# Nanobody design review: a bacterial YdhG-like domain-containing protein

Target, a YdhG-like domain-containing protein: MAETSRIDAYLNRLPEDQRTALNRVRKQVRSLLPNAEETISYGMPAFKVGDRAVVWFAGWKAHCSIYPLTDRFLRSHSEALKGFQRTKGSLHFTPAVPIPDDLLAALVRERLGDLEREGPGE

Starting nanobody, numbered sequentially along the chain: EVQLLESGGGEVQPGGSLRLSCAASGFTFSDDFMSWYRQAPGKQREWVSTIDPDGNTNYAESVKGRFTISRDNAKNTLYLQMSSLRAEDTAVYYCARGDLWESVGVDDGDDVWGQGTLVTVKP

The predicted pose of the binder on its target:
């Protein structure tokens, strides 16, 4: 709640096409993680559950990025990812070639599952 | 074991320049976000800048245009080029590893950090 104005400030500084694309990502992540804290981490938007960040996303000069892209997700979704550039830990997209909603949902859900398996004992 | 060692601090006149270095070991340096933070006497730690694995950079507004973060993956070294230094830049500067793969997402760049290097901008 207190951090949503910081993400708004970040998005408002972006070119309009990137702002629209990343605001769509923000809205879908919010619907998947309704209790997450929306914040700024490393100078970019992030969603945190408890004290752990689930995803980060950003607009750069030539592309947008979402983090993290795990090796497990890359292997399990390789066909769906063929149209997207990626580097270690990062999925690139653009306003013209956005991440499909179901692929973004899978990325968030698998990341959450990874964090739950790695978390402190419950 | 992850280790980070900052160096390059010192005393400088207003308007001067310094280059800070951070030697990293114990992890795959090229895979992680790397950050600089600073802490002035009596103040909370403040995020300064971050560089991602792709070389994308972000800066705090207070240093934008004056500081440049960079990395040399062959030398496992993070740099901060500081110019147009001001009295308010006086602080202990820390480098920090932001591990995207860890399950704990604590404060920005708070996963592992070094002992710091002091920068003093003389009045």
């Amino acid at each position: 709640m207190a951090e949503t104005s910081r993400i708004d400030a970040y998005l408002n500084r972006l070119p309009e096409d990137q702002r629209t694309a990343l605001n769509r990502v923000r809205k879908q992540v919010r619907s998947l993680l309704p209790n997450a804290e929306e914040t700024i981490s490393y100078g970019m938007p992030a969603f945190k559950v408890g004290d752990r960040a689930v995803v980060w996303f950003a607009g750069w000069k030539a592309h947008c990025s979402i983090y993290p892209l795990t090796d497990r997700f890359l292997r399990s979704h390789s066909e769906a990812l063929k149209g997207f550039q990626r580097t270690k830990g990062s999925l690139h997209f653009t306003p013209a070639v956005p991440i499909p909603d179901d692929l973004l949902a899978a990325l968030v859900r698998e990341r959450l599952g990874d964090l739950e398996r790695e978390g402190p004992g419950e | 074991e992850v280790q980070l060692l900052e160096s390059g601090g010192g005393e400088v006149q207003p308007g001067g320049s310094l280059r800070l270095s951070c030697a990293a070991s114990g992890f795959t340096f090229s895979d992680d976000f790397m950050s600089w933070y600073r802490q002035a006497p009596g103040k909370q730690r403040e995020w300064v800048s971050t560089i991602d694995p792709d070389g994308n950079t972000n800066y705090a507004e207070s240093v934008k245009g004056r500081f440049t973060i960079s990395r040399d993956n062959a030398k496992n070294t993070l740099y901060l080029q500081m110019s147009s230094l001001r009295a308010e830049d006086t602080a202990v500067y820390y480098c920090a590893r932001g591990d995207l793969w860890e399950s704990v997402g604590v404060d920005d760049g708070d996963d592992v950090w070094g002992q710091g290097t002091l920068v003093t901008v003389k009045p």

All structures and changes in binding described here were predicted, not measured.

## 1. N56S+W101E+S103G

The binder carrying N56S+W101E+S103G was predicted to match the starting design, which remained the baseline. In CDR2, S56 still rested against target W60. In CDR3, E101 exchanged packing on target G89 for a backbone hydrogen bond to target R111, and G103 exchanged packing on target R52 for a backbone bond to target A53. The pose shifted, and the gains and losses may have cancelled.

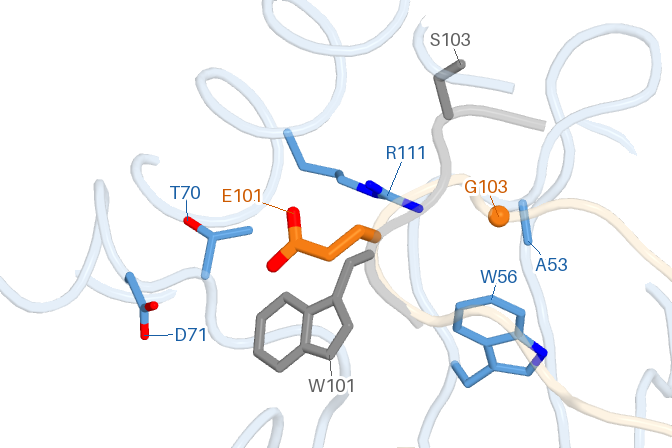
S103G and W101E near target A53, W56 and R111, with the old binder laid onto the new pose, old side chains gray, new ones orange and target residues blue. In every panel, a dashed line is a polar contact in that particular model; the text goes by what most predictions agree on, which may be fewer bonds.

## 2. E102K

With E102K, the predicted verdict was improved binding, and this candidate became the baseline. In CDR3, E102 had only grazed target R111 and E118, and K102 held no steady contact. Elsewhere, binder D31 gained a salt bridge to target K88, binder V104 packed against target R52, and binder D108 gained a backbone hydrogen bond to target Y42. The benefit was therefore probably indirect.

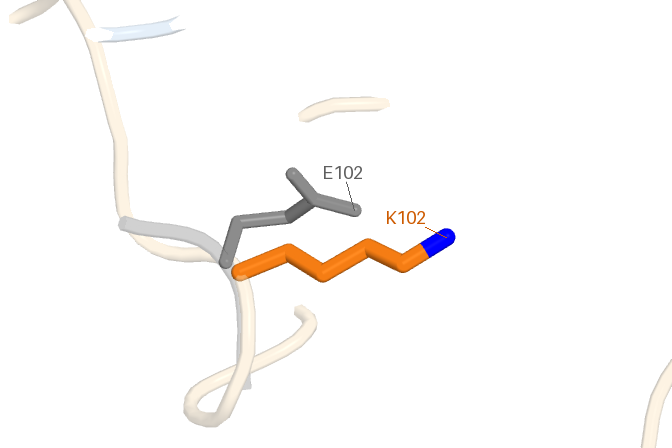
E102K, with no target residue close enough to be drawn.

## 3. N56F+W101N+V104Q

Judged against the baseline, N56F+W101N+V104Q gave far weaker predicted binding. F56 kept target W60 and added target H63, but N101 lost the tryptophan's packing against target T70, K88 and G89, and Q104 lost the valine's against target R52 and G121. Stripping nonpolar surface from CDR3 was a plausible cause, though no substitution was tested alone.

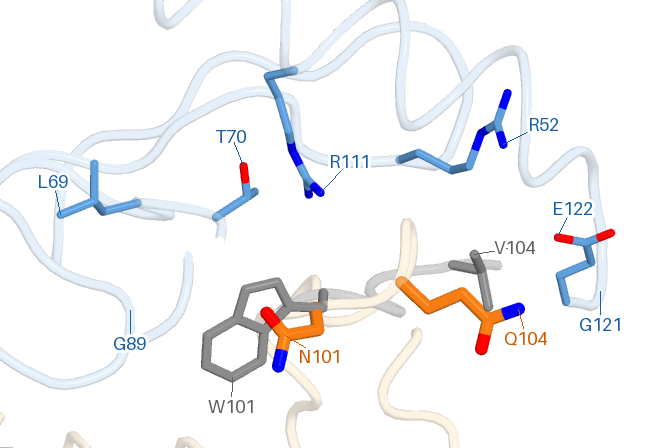
W101N and V104Q near target R52, T70, G89 and G121.

## 4. D52I+L100I+W101K

The candidate carrying D52I+L100I+W101K was predicted to outperform the baseline and replaced it. In CDR2, I52 traded a hydrogen bond to target Y67 for packing against target W60 and Y67. In CDR3, I100 kept the leucine's contacts with target W56, Y67, P68 and R111, while K101 retained only target G89. Isoleucine plausibly suited these aromatic surfaces, but this comparison could not apportion the credit.

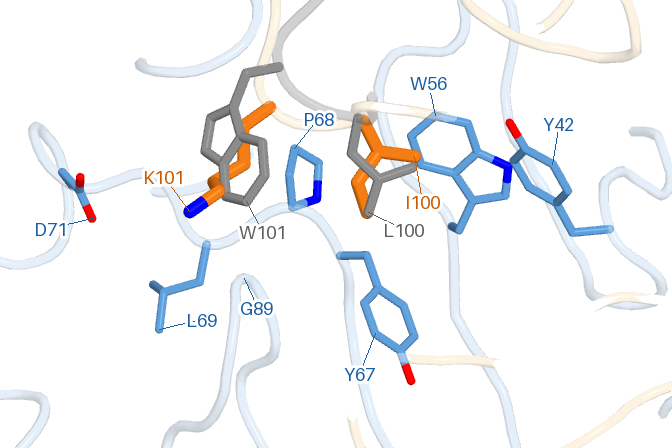
L100I and W101K near target W56, Y67, P68 and G89.

## 5. D31G+V104D+D110R

Introducing D31G+V104D+D110R impaired predicted binding. Binder positions 31 and 104 made only glancing contact before and after. In CDR3, D110 had hydrogen-bonded to and packed against target Y42, whereas R110 lay against target E122. Losing that hold on the tyrosine was the likeliest cost.

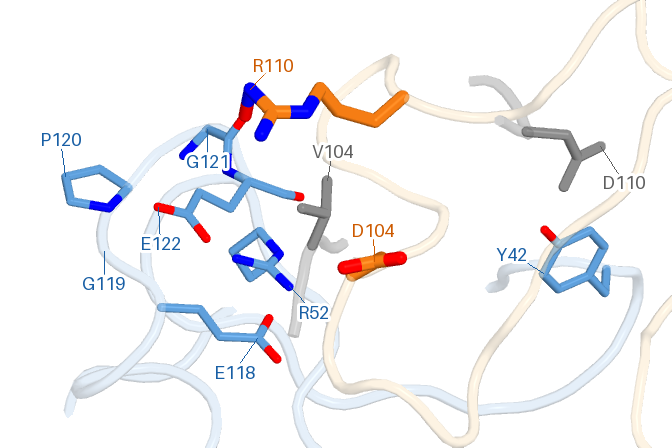
V104D and D110R near target Y42, R52 and E122.

## 6. I52D+I100L+S103G

Relative to the baseline, I52D+I100L+S103G diminished predicted binding. D52 recovered its hydrogen bond to target Y67 but left target W60. L100 lost target Y67 and P68, and G103 lost the serine's packing against target L115 and E118. New hydrogen bonds, including those from binder D54 to target T87 and S90, apparently did not make up for the looser fit.

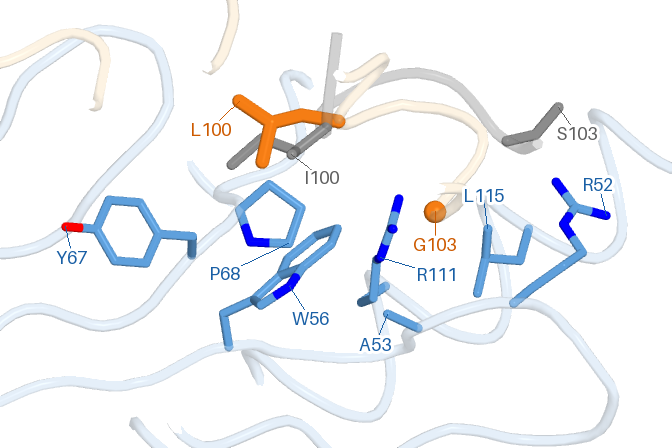
I100L and S103G near target W56, Y67, P68 and L115.

## 7. N58H+I100P

The binder with N58H+I100P was predicted to fall far short of the baseline. In CDR2, N58 had hydrogen-bonded to the backbone of target Y42 and G43; H58 packed more widely but kept only the latter bond. P100 lost target Y67 and P68, and its ring may also have constrained CDR3. Either substitution could have been responsible.

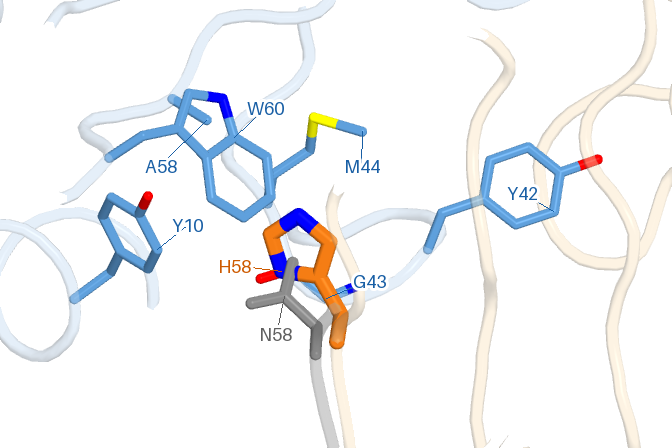
N58H near target Y42, G43, M44 and W60.

## 8. N56S+I100V

For N56S+I100V, the computed verdict was weaker binding. S56 preserved the contact with target W60. V100, one carbon smaller than isoleucine, still met target W56 but no longer reached target Y67 or P68, suggesting that it underfilled this hydrophobic patch.

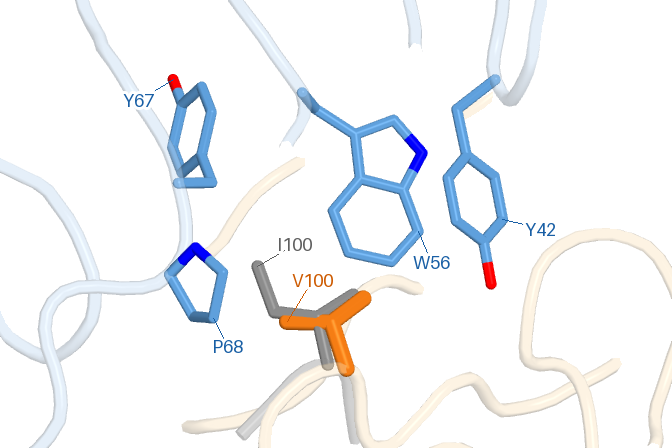
I100V near target W56, Y67 and P68.

## 9. P53Q+N58Y

Against the baseline, P53Q+N58Y greatly reduced predicted binding. In CDR2, P53 had rested against target K88, and N58 had bonded to the backbone of target Y42 and G43. The candidate could not be placed reliably on the target, so no new contacts explained the result. A tyrosine may have been too bulky for the asparagine's site.

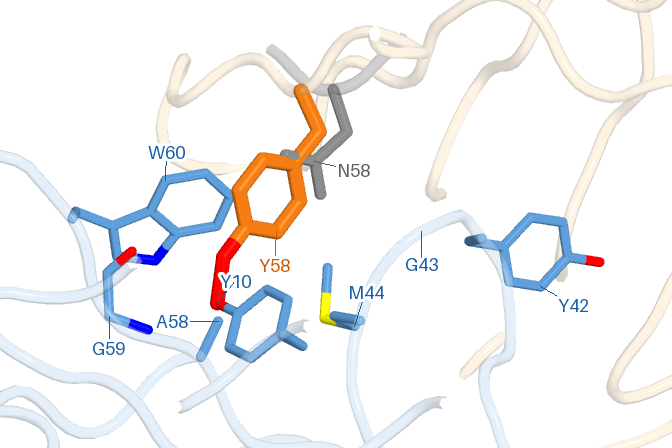
N58Y with target Y42, G43, M44 and W60.

## 10. F33I+I100L+S103G

The candidate carrying F33I+I100L+S103G was predicted to underperform the baseline. In CDR1, F33 had spanned target Y42 and Y67, while I33 reached only the former. L100 lost target P68, G103 made only fleeting contacts, and binder N58 lost its bond to target Y42. A new salt bridge from binder E61 to target R13 seemingly could not offset these losses.

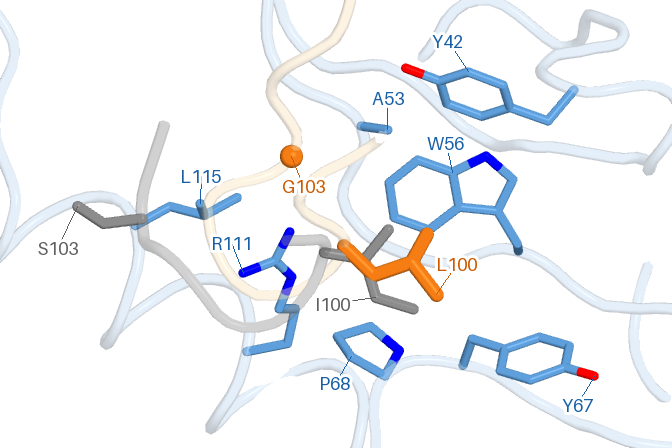
I100L and S103G near target W56, Y67, P68 and L115.

## 11. T57S+G98S

With T57S+G98S, predicted binding was essentially unchanged, and the baseline stayed. In CDR2, S57 only brushed target W60, as the threonine had. In CDR3, S98 turned a marginal contact with target Y42 into a hydrogen bond, and binder D108 and D110 added backbone bonds to the same tyrosine. These bonds may only have repaid the cost of displacing water.

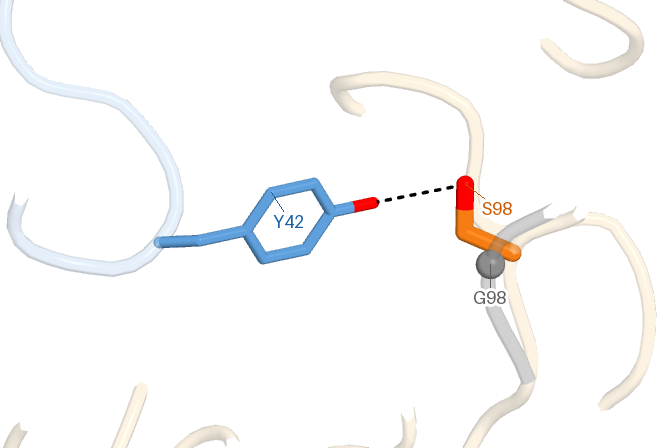
G98S beside target Y42.

## 12. I100L+K102E

Compared with the baseline, I100L+K102E conferred weaker predicted binding. L100 lost its packing against target Y67, and both substituted positions lost their backbone hydrogen bonds to target R111. The result agreed with candidate 2's preference for lysine over glutamate at binder position 102, leaving the leucine's share uncertain.

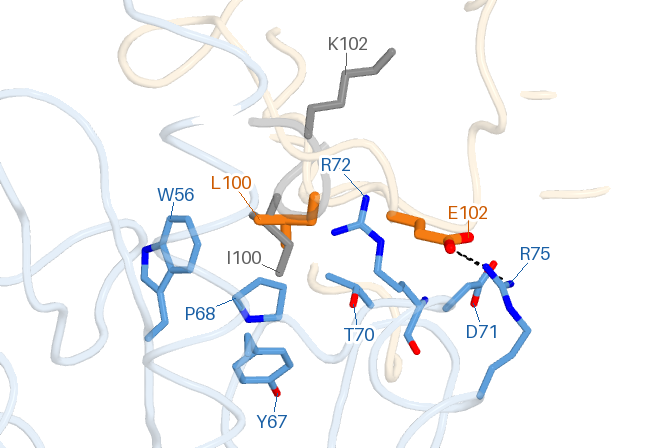
I100L and K102E near target W56, Y67, P68 and D71.

## 13. T50F+I100L

The binder bearing T50F+I100L was predicted to bind far less well than the baseline. In CDR2, T50 had touched only target Y42; F50 also reached target M44 and W60, while binder F33 lost target Y42 and binder N58 lost target W60. L100 exchanged target P68 for target Y42. Other I100L candidates had suffered less, suggesting that the phenyl ring crowded its neighbours.

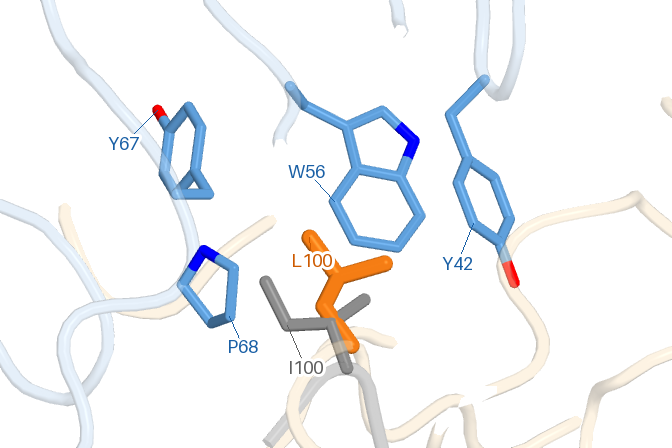
I100L near target Y42, W56, Y67 and P68.

## 14. N58L+S103H+G105Y

Introducing N58L+S103H+G105Y severely impaired predicted binding. L58 had no amide with which to bond to the backbone of target Y42 and G43. In CDR3, H103 left target R52, L115 and E118 for target D114, and Y105 packed against target W56 where glycine had made little contact. Binder D110 also lost target Y42. Every candidate replacing binder N58 had fared very poorly, which implicated that residue without isolating it.

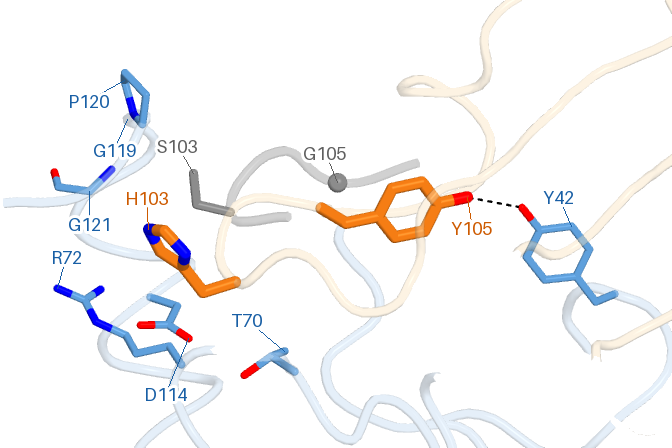
S103H and G105Y near target Y42, T70 and D114, with the old binder laid onto the new pose.

## 15. S30R

Judged against the baseline, S30R made no appreciable difference to predicted binding and was not kept. In CDR1, S30 had only skimmed target K88, and R30 found no lasting partner, as might be expected at the rim of an interface.

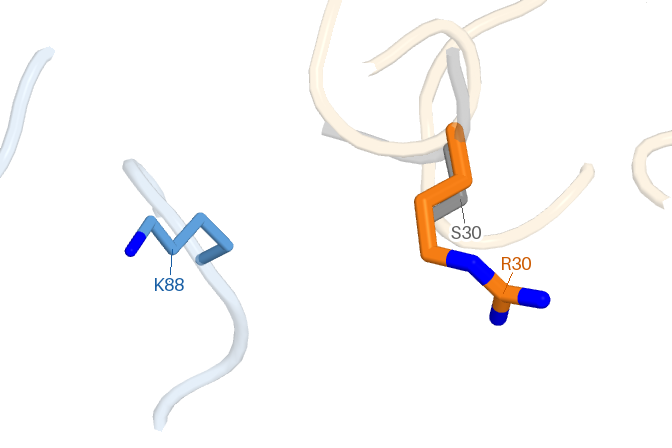
S30R near target K88.

## 16. I52D

The binder carrying I52D alone was predicted to match the baseline, which was retained. D52 exchanged packing against target W60 and Y67 for a hydrogen bond to that tyrosine. Binder D54 gained bonds to target T87 and S90, and binder K101 a salt bridge to target D71. With either residue acceptable here, the outcomes of candidates 4 and 6 probably arose in CDR3.

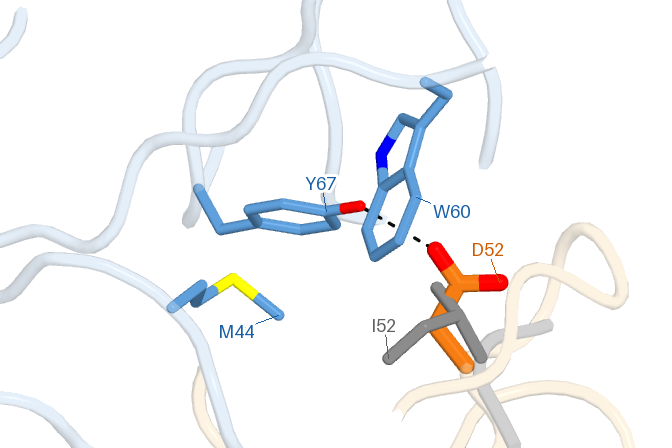
I52D near target M44, W60 and Y67.

## 17. D32Y+K101W

For D32Y+K101W, the predicted verdict was stronger binding, and both substitutions were kept. Binder position 32, in CDR1, had no steady contact before or after. Whereas K101 had touched only target G89, W101 packed against target T70, K88 and G89, hydrogen-bonded to the backbone of target L69, and bonded through its own backbone to target R111. The broad indole ring probably drove the gain, although an indirect effect of binder Y32 was not excluded.

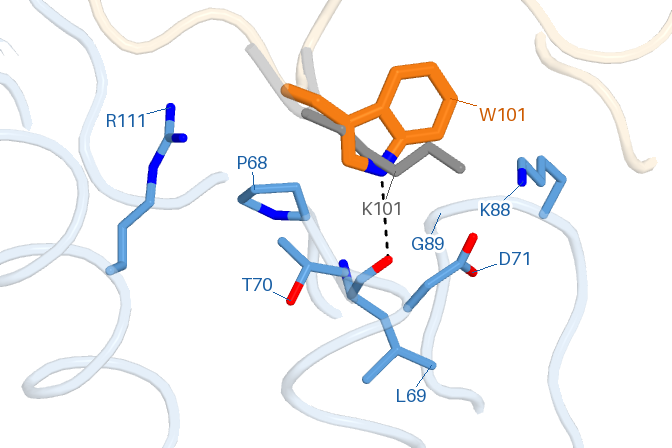
K101W near target L69, T70, K88, G89 and R111.

## The resulting design and what the target wants

Candidate 17 was the best overall, with far better predicted binding than the start, from which it differed by D32Y+D52I+L100I+E102K.

Its sequence: EVQLLESGGGEVQPGGSLRLSCAASGFTFSDYFMSWYRQAPGKQREWVSTIIPDGNTNYAESVKGRFTISRDNAKNTLYLQMSSLRAEDTAVYYCARGDIWKSVGVDDGDDVWGQGTLVTVKP

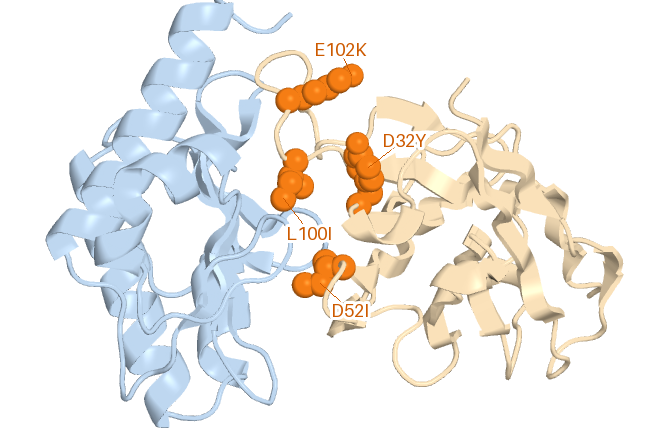
The whole final complex, with the target pale blue, the binder pale orange and side chains that differ from the start as orange spheres.

The predictions favored a binder that fitted closely around target Y42, W56, W60 and Y67. In CDR1 and CDR2, that meant an aromatic F33, a small T50, and an N58 amide bonded to the backbone of target Y42 and G43. In CDR3, it meant I100 filling the patch at target W56, Y67 and P68, W101 covering target T70, K88 and G89, a small polar S103 against target L115 and E118, and D110 holding target Y42. Most of these preferences were inferred from combined substitutions, although lysine over glutamate at binder position 102 was tested alone.

The models tolerated serine or arginine at binder position 30, and isoleucine or aspartate at 52. They argued against replacing binder N58, adding bulk at 50, shrinking I100 or placing arginine at 110, and extra contacts alone did not ensure better predicted binding.